Biochemist: The target is the RNA polymerase sigma factor SigB from Bacillota: MSSASNKQLELWRQYTDTKNPAIKEQLIIEYSNIVKYIAGRLSIYFGSNVEYDDLIGYGIFGLIDAIEKFDINKGVKFETYASLRIRGSIIDSIRELDWVPSP

The starting nanobody, numbered sequentially along its chain, is: DVQLVESGGGLVHPGGSLRLSCAASGRTSSLKVAGWFRQAPGKDREFVAAILLGRSNTYYADSVQGRFTISRDNDKNSVYLQMNSLKPEDTAVYYCAAAKSLAFFLSAKNYGYWGRGTQVTVSS

The predicted pose of the binder on its target:
């Protein structure tokens, strides 16, 4: 693949122009490995208190928020921006679970 | 194993309100997410709203944000869609769906359990 991001750039162009939910879904799939990576690291940190698949779901909320708010014209890599929002979403979700008594 | 039964559809004027219900029965304890999808004639089925059954986090399609509210009642194993400020473009068959995985909960293919659908018609 030339310019390692041609598919990503085209998806971003289409999404920015239309806000099409189908394109948003493709962007989620395209960047899902970031969610898997962050969830995996946090799964180790939180241990057996949470299921890995749940961290993925919480991270997907963060990824969606990042996609909806990202400005491709600001010169920041999406992956950097998204990583912050994904991690924050997972941590915030876990803190709400900690309000519930654990064994 | 899991069965979903929808109710509450009907005919309503623009600006009106309607509440859809989805009663779940069977082995529901393994479900992680429930949602609503809709399909207008000649169009693809589209995501409307989802609720995560562990934490009750909610997510809405942009087209319904601020007008629709998804909620649940664990005692009745039920999920609801309150639809306010209805528009003619909301006319569709609405499907309740549920899944055992939170991953990709915006995608219809993630959902293994579906209701038969209920018609919502918004017309003058």
């Amino acid at each position: 693949m030339s310019s390692a991001s041609n598919k990503q750039l085209e998806l971003w162009r289409q999404y920015t122009d239309t806000k099409n939910p189908a394109i948003k879904e493709q962007l989620i799939i395209e960047y899902s490995n970031i969610v898997k990576y962050i969830a995996g690291r946090l799964s180790i940190y939180f241990g057996s208190n949470v299921e890995y698949d749940d961290l993925i779901g919480y991270g997907i909320f963060g990824l969606i928020d990042a996609i909806e708010k990202f400005d491709i014209n600001k010169g920041v890599k999406f992956e950097t921006y998204a990583s912050l929002r994904i991690r924050g979403s997972i941590i915030d979700s876990i803190r709400e679970l900690d309000w519930v008594p654990s064994p | 194993d899991v069965q979903l039964v929808e109710s509450g559809g009907g005919l309503v004027h623009p600006g009106g309100s309607l509440r859809l219900s989805c009663a779940a029965s069977g082995r529901t304890s393994s479900l992680k997410v429930a949602g609503w999808f809709r399909q207008a004639p000649g169009k693809d089925r589209e995501f409307v709203a989802a609720i995560l059954l562990g934490r009750s986090n909610t997510y809405y399609a942009d087209s319904v944000q601020g007008r629709f509210t998804i909620s649940r009642d664990n005692d009745k194993n039920s999920v609801y869609l309150q639809m306010n400020s209805l528009k003619p473009e909301d006319t569709a068959v609405y499907y309740c769906a549920a899944a055992k995985s939170l991953a990709f909960f915006l995608s219809a293919k993630n959902y293994g359990y579906w209701g038969r659908g209920t018609q919502v018609t918004v017309s003058s």

All structures and outcomes here are predictions, not measurements. What does S107G do in the binder's CDR3?

Structural biologist: Predicted binding is about the same. Neither version docks convincingly, so there are no contacts to compare, and the starting design remains the reference.

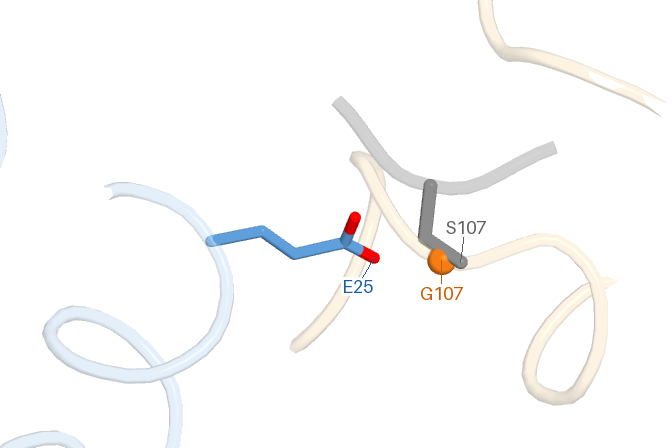
S107G is shown near target E25, with the old side chain gray, the new one orange and target residues blue. Dashes in these pictures mark polar contacts in a single prediction; the text counts only contacts that most of the models share.

Biochemist: And K32H, in CDR1?

Structural biologist: It is predicted to bind worse, so K32 stays. Histidine is shorter and mostly uncharged, but without a reliable placement for either design, the cause is unclear.

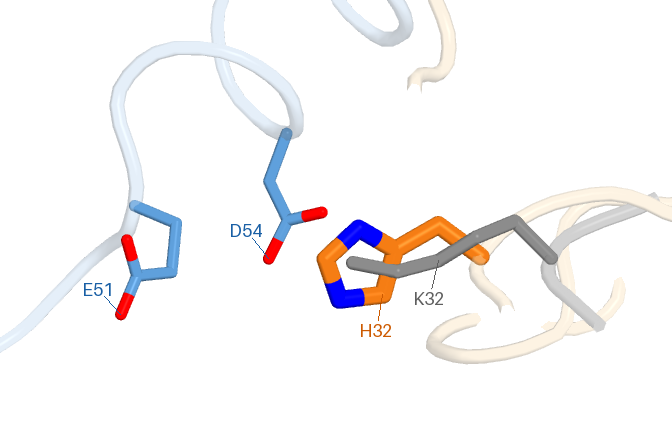
K32H is shown with target E51 and D54.

Biochemist: What about F104Y with F105A, in CDR3?

Structural biologist: The pair is predicted to bind worse and is dropped. One ring gains a hydroxyl and its neighbor disappears, but docking remains too uncertain to say which matters.

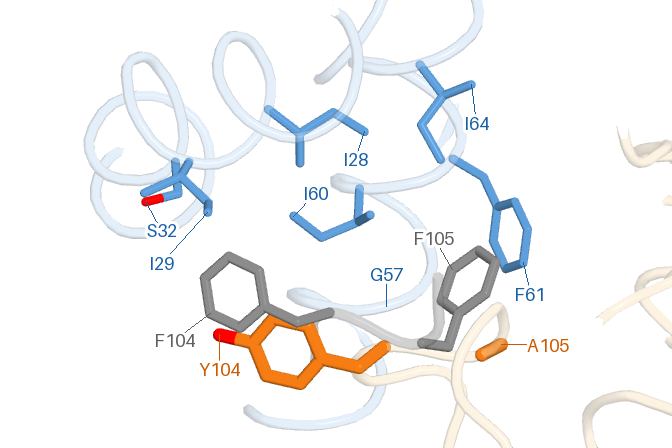
F104Y and F105A are shown with target I28, S32, I60 and F61.

Biochemist: Suppose that loop takes L102H and F105Y.

Structural biologist: Binding is expected to be worse, and the reference stands. Both edits add polarity to greasy side chains, though there is no trustworthy interface to explain the result.

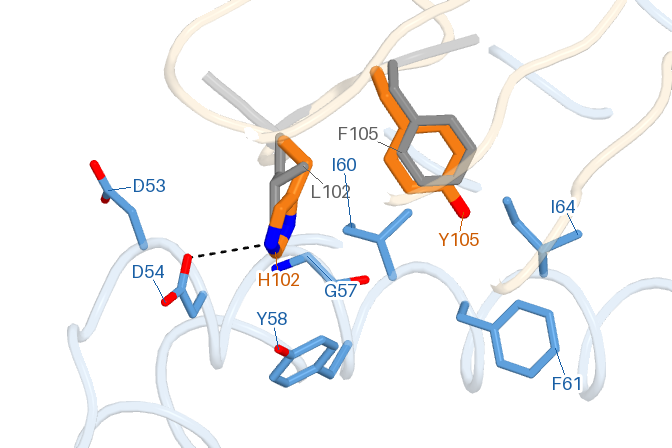
L102H and F105Y are shown with target D54, G57, Y58 and F61.

Biochemist: How does Y59V fare in CDR2?

Structural biologist: It leaves predicted binding essentially unchanged and isn't kept. With both placements uncertain, this says little about the ring's value in a docked binder.

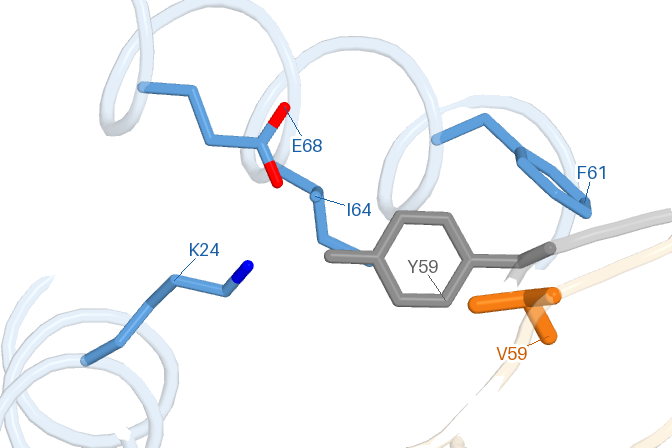
Y59V is shown with target K24, F61, I64 and E68.

Biochemist: The next step is R55N, also in CDR2.

Structural biologist: This is predicted to bind better and becomes the reference. The nanobody now settles into a credible position, with N55 against target E96 and L97. A shorter, neutral side chain may fit there more easily than arginine, despite the nearby acid.

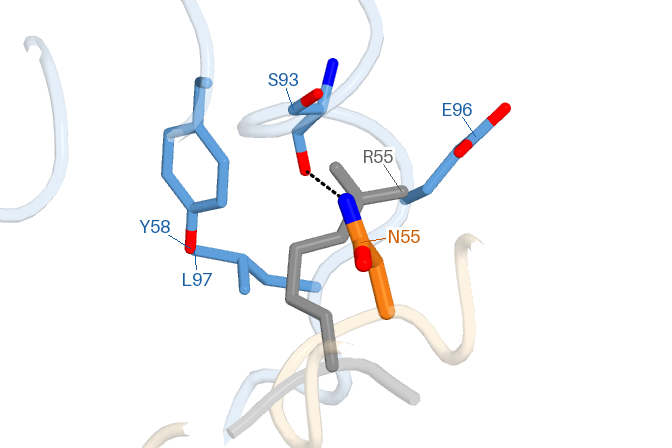
R55N is shown with target Y58, S93, E96 and L97.

Biochemist: On that background, what do Y59G and F104V do?

Structural biologist: They are predicted to bind far worse and are discarded. In the reference, binder Y59 hydrogen-bonds to target K24 and lies against F61 and I64, while binder F104 meets target K36. With both rings gone, docking becomes uncertain. Lost packing is a plausible cause, but neither edit is isolated.

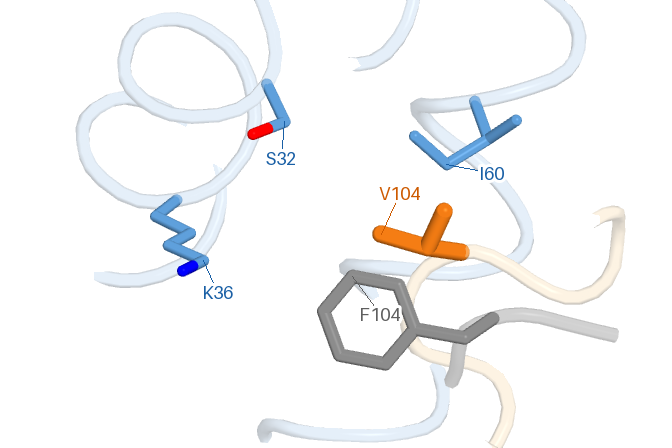
F104V is shown with target S32, K36 and I60.

Biochemist: And S101Y, in CDR3?

Structural biologist: The variant is predicted to bind far worse, so serine stays. It only grazes target D53, and with tyrosine there is no dependable placement. There is probably too little room for a ring.

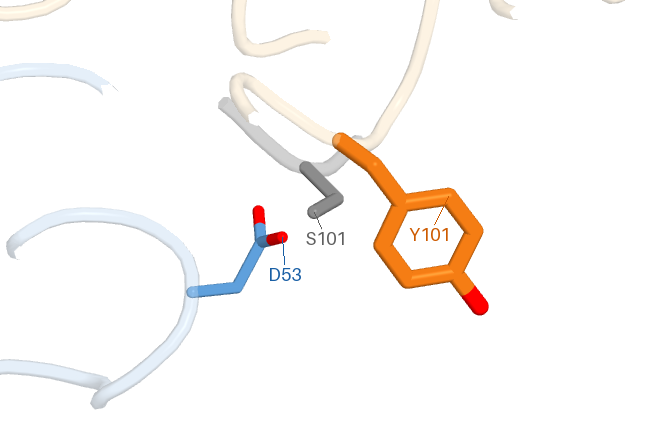
S101Y is shown with target D53.

Biochemist: What happens next door with L102F?

Structural biologist: Predicted binding gets worse, and we keep leucine. It rests against target D54 and Y58, whereas the phenylalanine variant fails to settle. Both are hydrophobic, so size or shape is the likely problem.

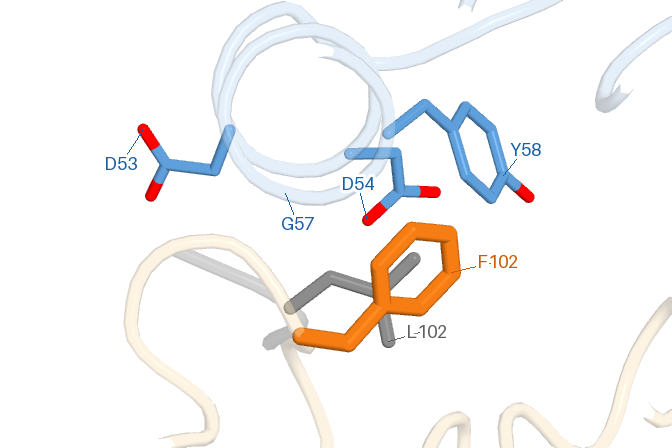
L102F is laid onto the earlier design's pose, with target D53, D54, G57 and Y58.

Biochemist: And L102F combined with L106H?

Structural biologist: That too is predicted to bind worse and is set aside. Binder L106 brushes target I28 and I64 in the reference, and the variant has no clear position. Since L102F is unfavorable alone, we learn little about the histidine.

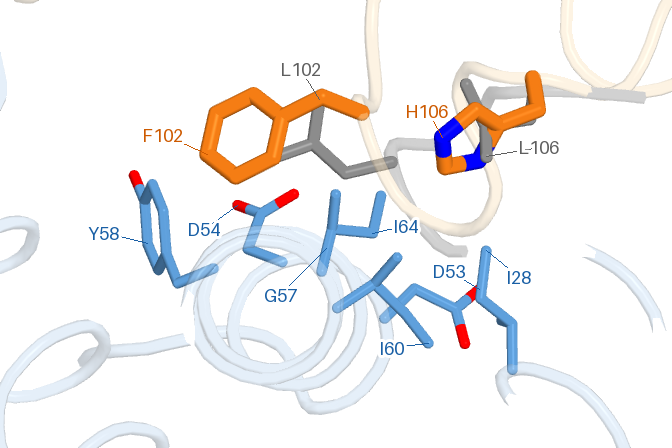
L102F and L106H are shown with target I28, D54, Y58 and I64.

Biochemist: What about Y59L with F105N?

Structural biologist: Together they are predicted to bind far worse, leaving the reference unchanged. Binder F105 covers target G57, I60 and F61, a nonpolar patch that asparagine should suit poorly. Leucine also cannot make the hydrogen bond from binder Y59 to target K24. Either edit could explain why the docking becomes unreliable.

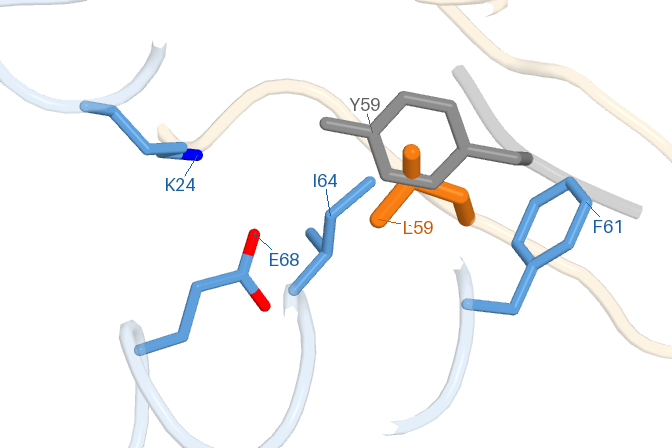
Y59L is shown with target K24, F61, I64 and E68.

Biochemist: How about F105W on its own?

Structural biologist: It is predicted to bind far better and is the new reference. Tryptophan keeps the contacts with target G57, I60 and F61 and adds a hydrogen bond to the G57 backbone. Binder F104 also picks up target I56. Glycine leaves the helix backbone exposed, which likely lets the broad indole lie close and donate through its NH, a group phenylalanine lacks.

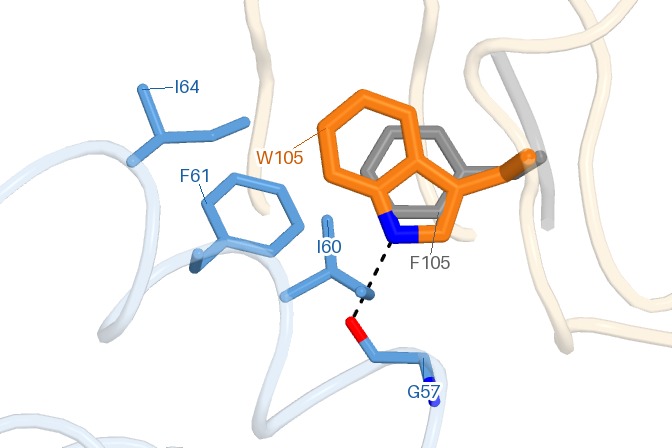
F105W is shown with target G57, I60, F61 and I64.

Biochemist: The following step pairs N55L in CDR2 with A103N in CDR3.

Structural biologist: That design is predicted to bind better, and both edits carry forward. Binder N55 touches only target E96 in the preceding design, while leucine spreads across Y58, S93, E96 and L97. Binder A103 lies against target D53 and I56; asparagine gives up I56 but stays on D53, now with a hydrogen bond between their backbones. Binder L106 also settles against target I28. Broader packing and the new bond may both help, but the credit can't be divided.

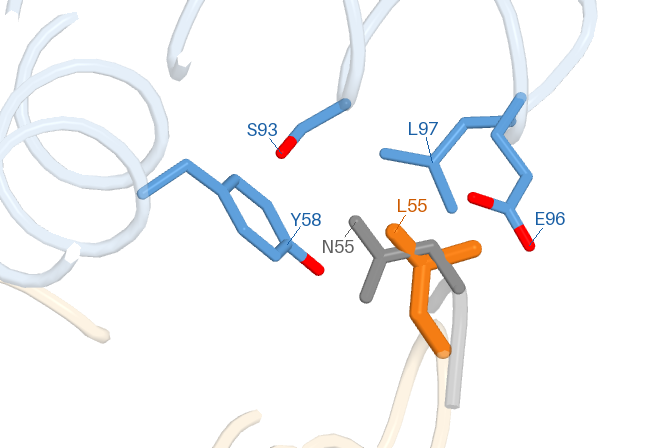
N55L is shown with target Y58, S93, E96 and L97.

Biochemist: What do L55F and Y59K do in CDR2?

Structural biologist: The pair is predicted to bind far worse and is rejected. The binder's position becomes uncertain. Phenylalanine may crowd the site leucine fills, and lysine puts a charge where tyrosine covers hydrophobic target F61 and I64. Either could be responsible.

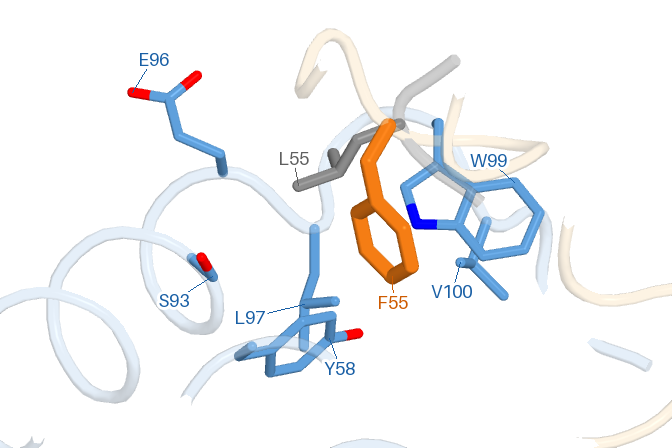
L55F is shown with target Y58, S93, E96, L97, W99 and V100.

Biochemist: And N103L?

Structural biologist: Binding is predicted to be far worse, so asparagine stays. Leucine touches target D53 and I56, and binder K32 gains contact with target D54, but the backbone hydrogen bond to D53 is gone. That bond doesn't use the side chain, so asparagine may favor the loop shape it requires. A polar group may also suit the acidic neighborhood.

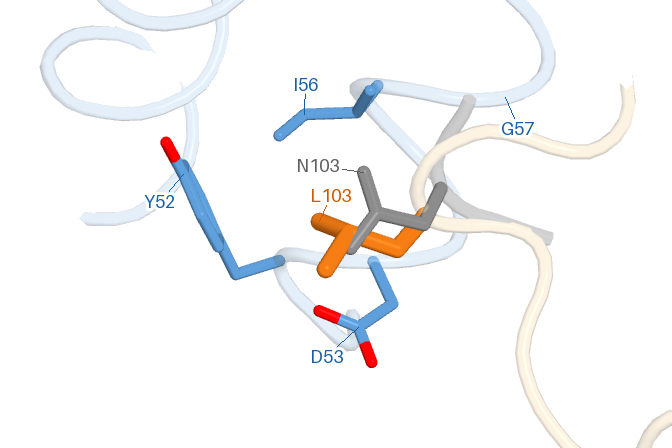
N103L is shown with target Y52, D53, I56 and G57.

Biochemist: What does S101A change?

Structural biologist: It is predicted to bind about as well, and the reference keeps serine. Alanine loses serine's hydrogen bond to target D53 but still touches that residue, while binder N103 trades packing against D53 for a further hydrogen bond to it. That may compensate. Considering the tyrosine result, small size seems more important here than the hydroxyl.

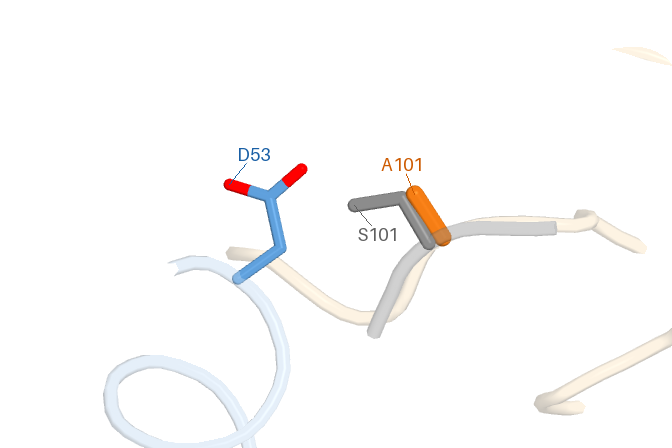
S101A is shown with target D53.

Biochemist: How does L55K compare?

Structural biologist: It is predicted to bind worse, so leucine remains. Lysine forms a salt bridge with target E96 and still touches Y58, but loses S93 and L97. Elsewhere, binder N103 gains target I56 and binder W105 gains target I64. An exposed salt bridge competes with water and apparently doesn't repay the lost packing.

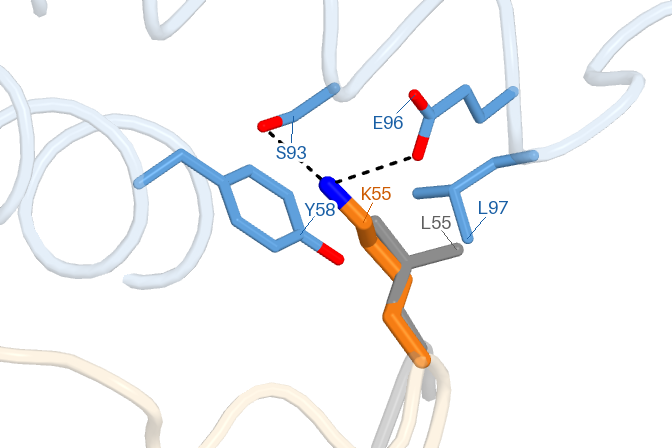
L55K is shown with target Y58, S93, E96 and L97.

Biochemist: And L106V, in CDR3?

Structural biologist: Valine is predicted to bind worse and isn't adopted. Leucine sits against target I28, while valine only skims I28, I60 and I64. It is probably too short to fill the space.

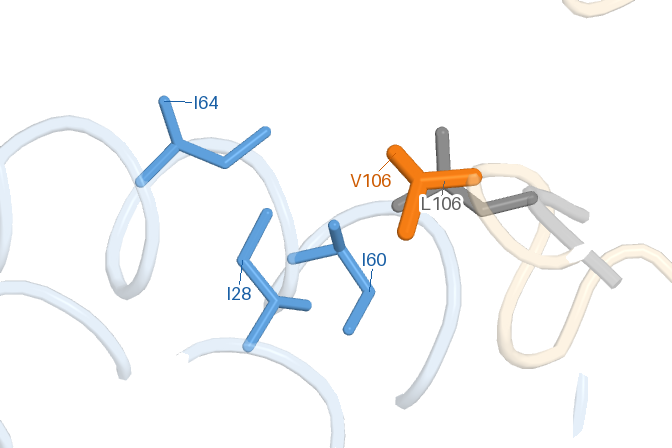
L106V is shown with target I28, I60 and I64.

Biochemist: Which design is best overall?

Structural biologist: The one carrying R55L, A103N and F105W relative to the start. It is predicted to bind far better than the starting nanobody, with a well-defined modelled interface: DVQLVESGGGLVHPGGSLRLSCAASGRTSSLKVAGWFRQAPGKDREFVAAILLGLSNTYYADSVQGRFTISRDNDKNSVYLQMNSLKPEDTAVYYCAAAKSLNFWLSAKNYGYWGRGTQVTVSS

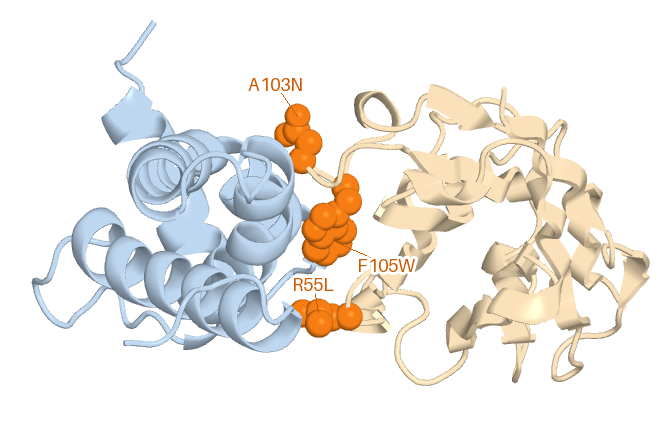
The final complex shows the target in pale blue, the binder in pale orange and side chains that differ from the start as orange spheres.

Biochemist: So what does this target want from a binder?

Structural biologist: The predictions favor close-fitting hydrophobic side chains over a largely helical surface, with polar contacts beside them. The clearest preference is tryptophan at binder 105, covering target G57, I60 and F61 and hydrogen-bonding to the G57 backbone. Leucine suits binder 55 against target Y58, S93, E96 and L97, binder 102 against target D54, G57 and Y58, and binder 106 against target I28. Beside target D53, the favored arrangement is a small residue at binder 101 and asparagine at 103.

Binder Y59 covers target F61 and I64, and binder F104 meets target S32 and I60. Both rings look worth keeping, though the losses on replacing them come from paired edits. Binder L52 and N57 also rest on target F61, and salt bridges join binder K32 to target D54 and binder D62 to target K24. Of these supporting residues, only K32 is varied.

The predictions disfavor histidine at binder 32, a long positive side chain at 55, tyrosine at 101, phenylalanine at 102, leucine at 103 and valine at 106. At this surface, they favor matching the shape of each site over simply adding bulk or pairing charges.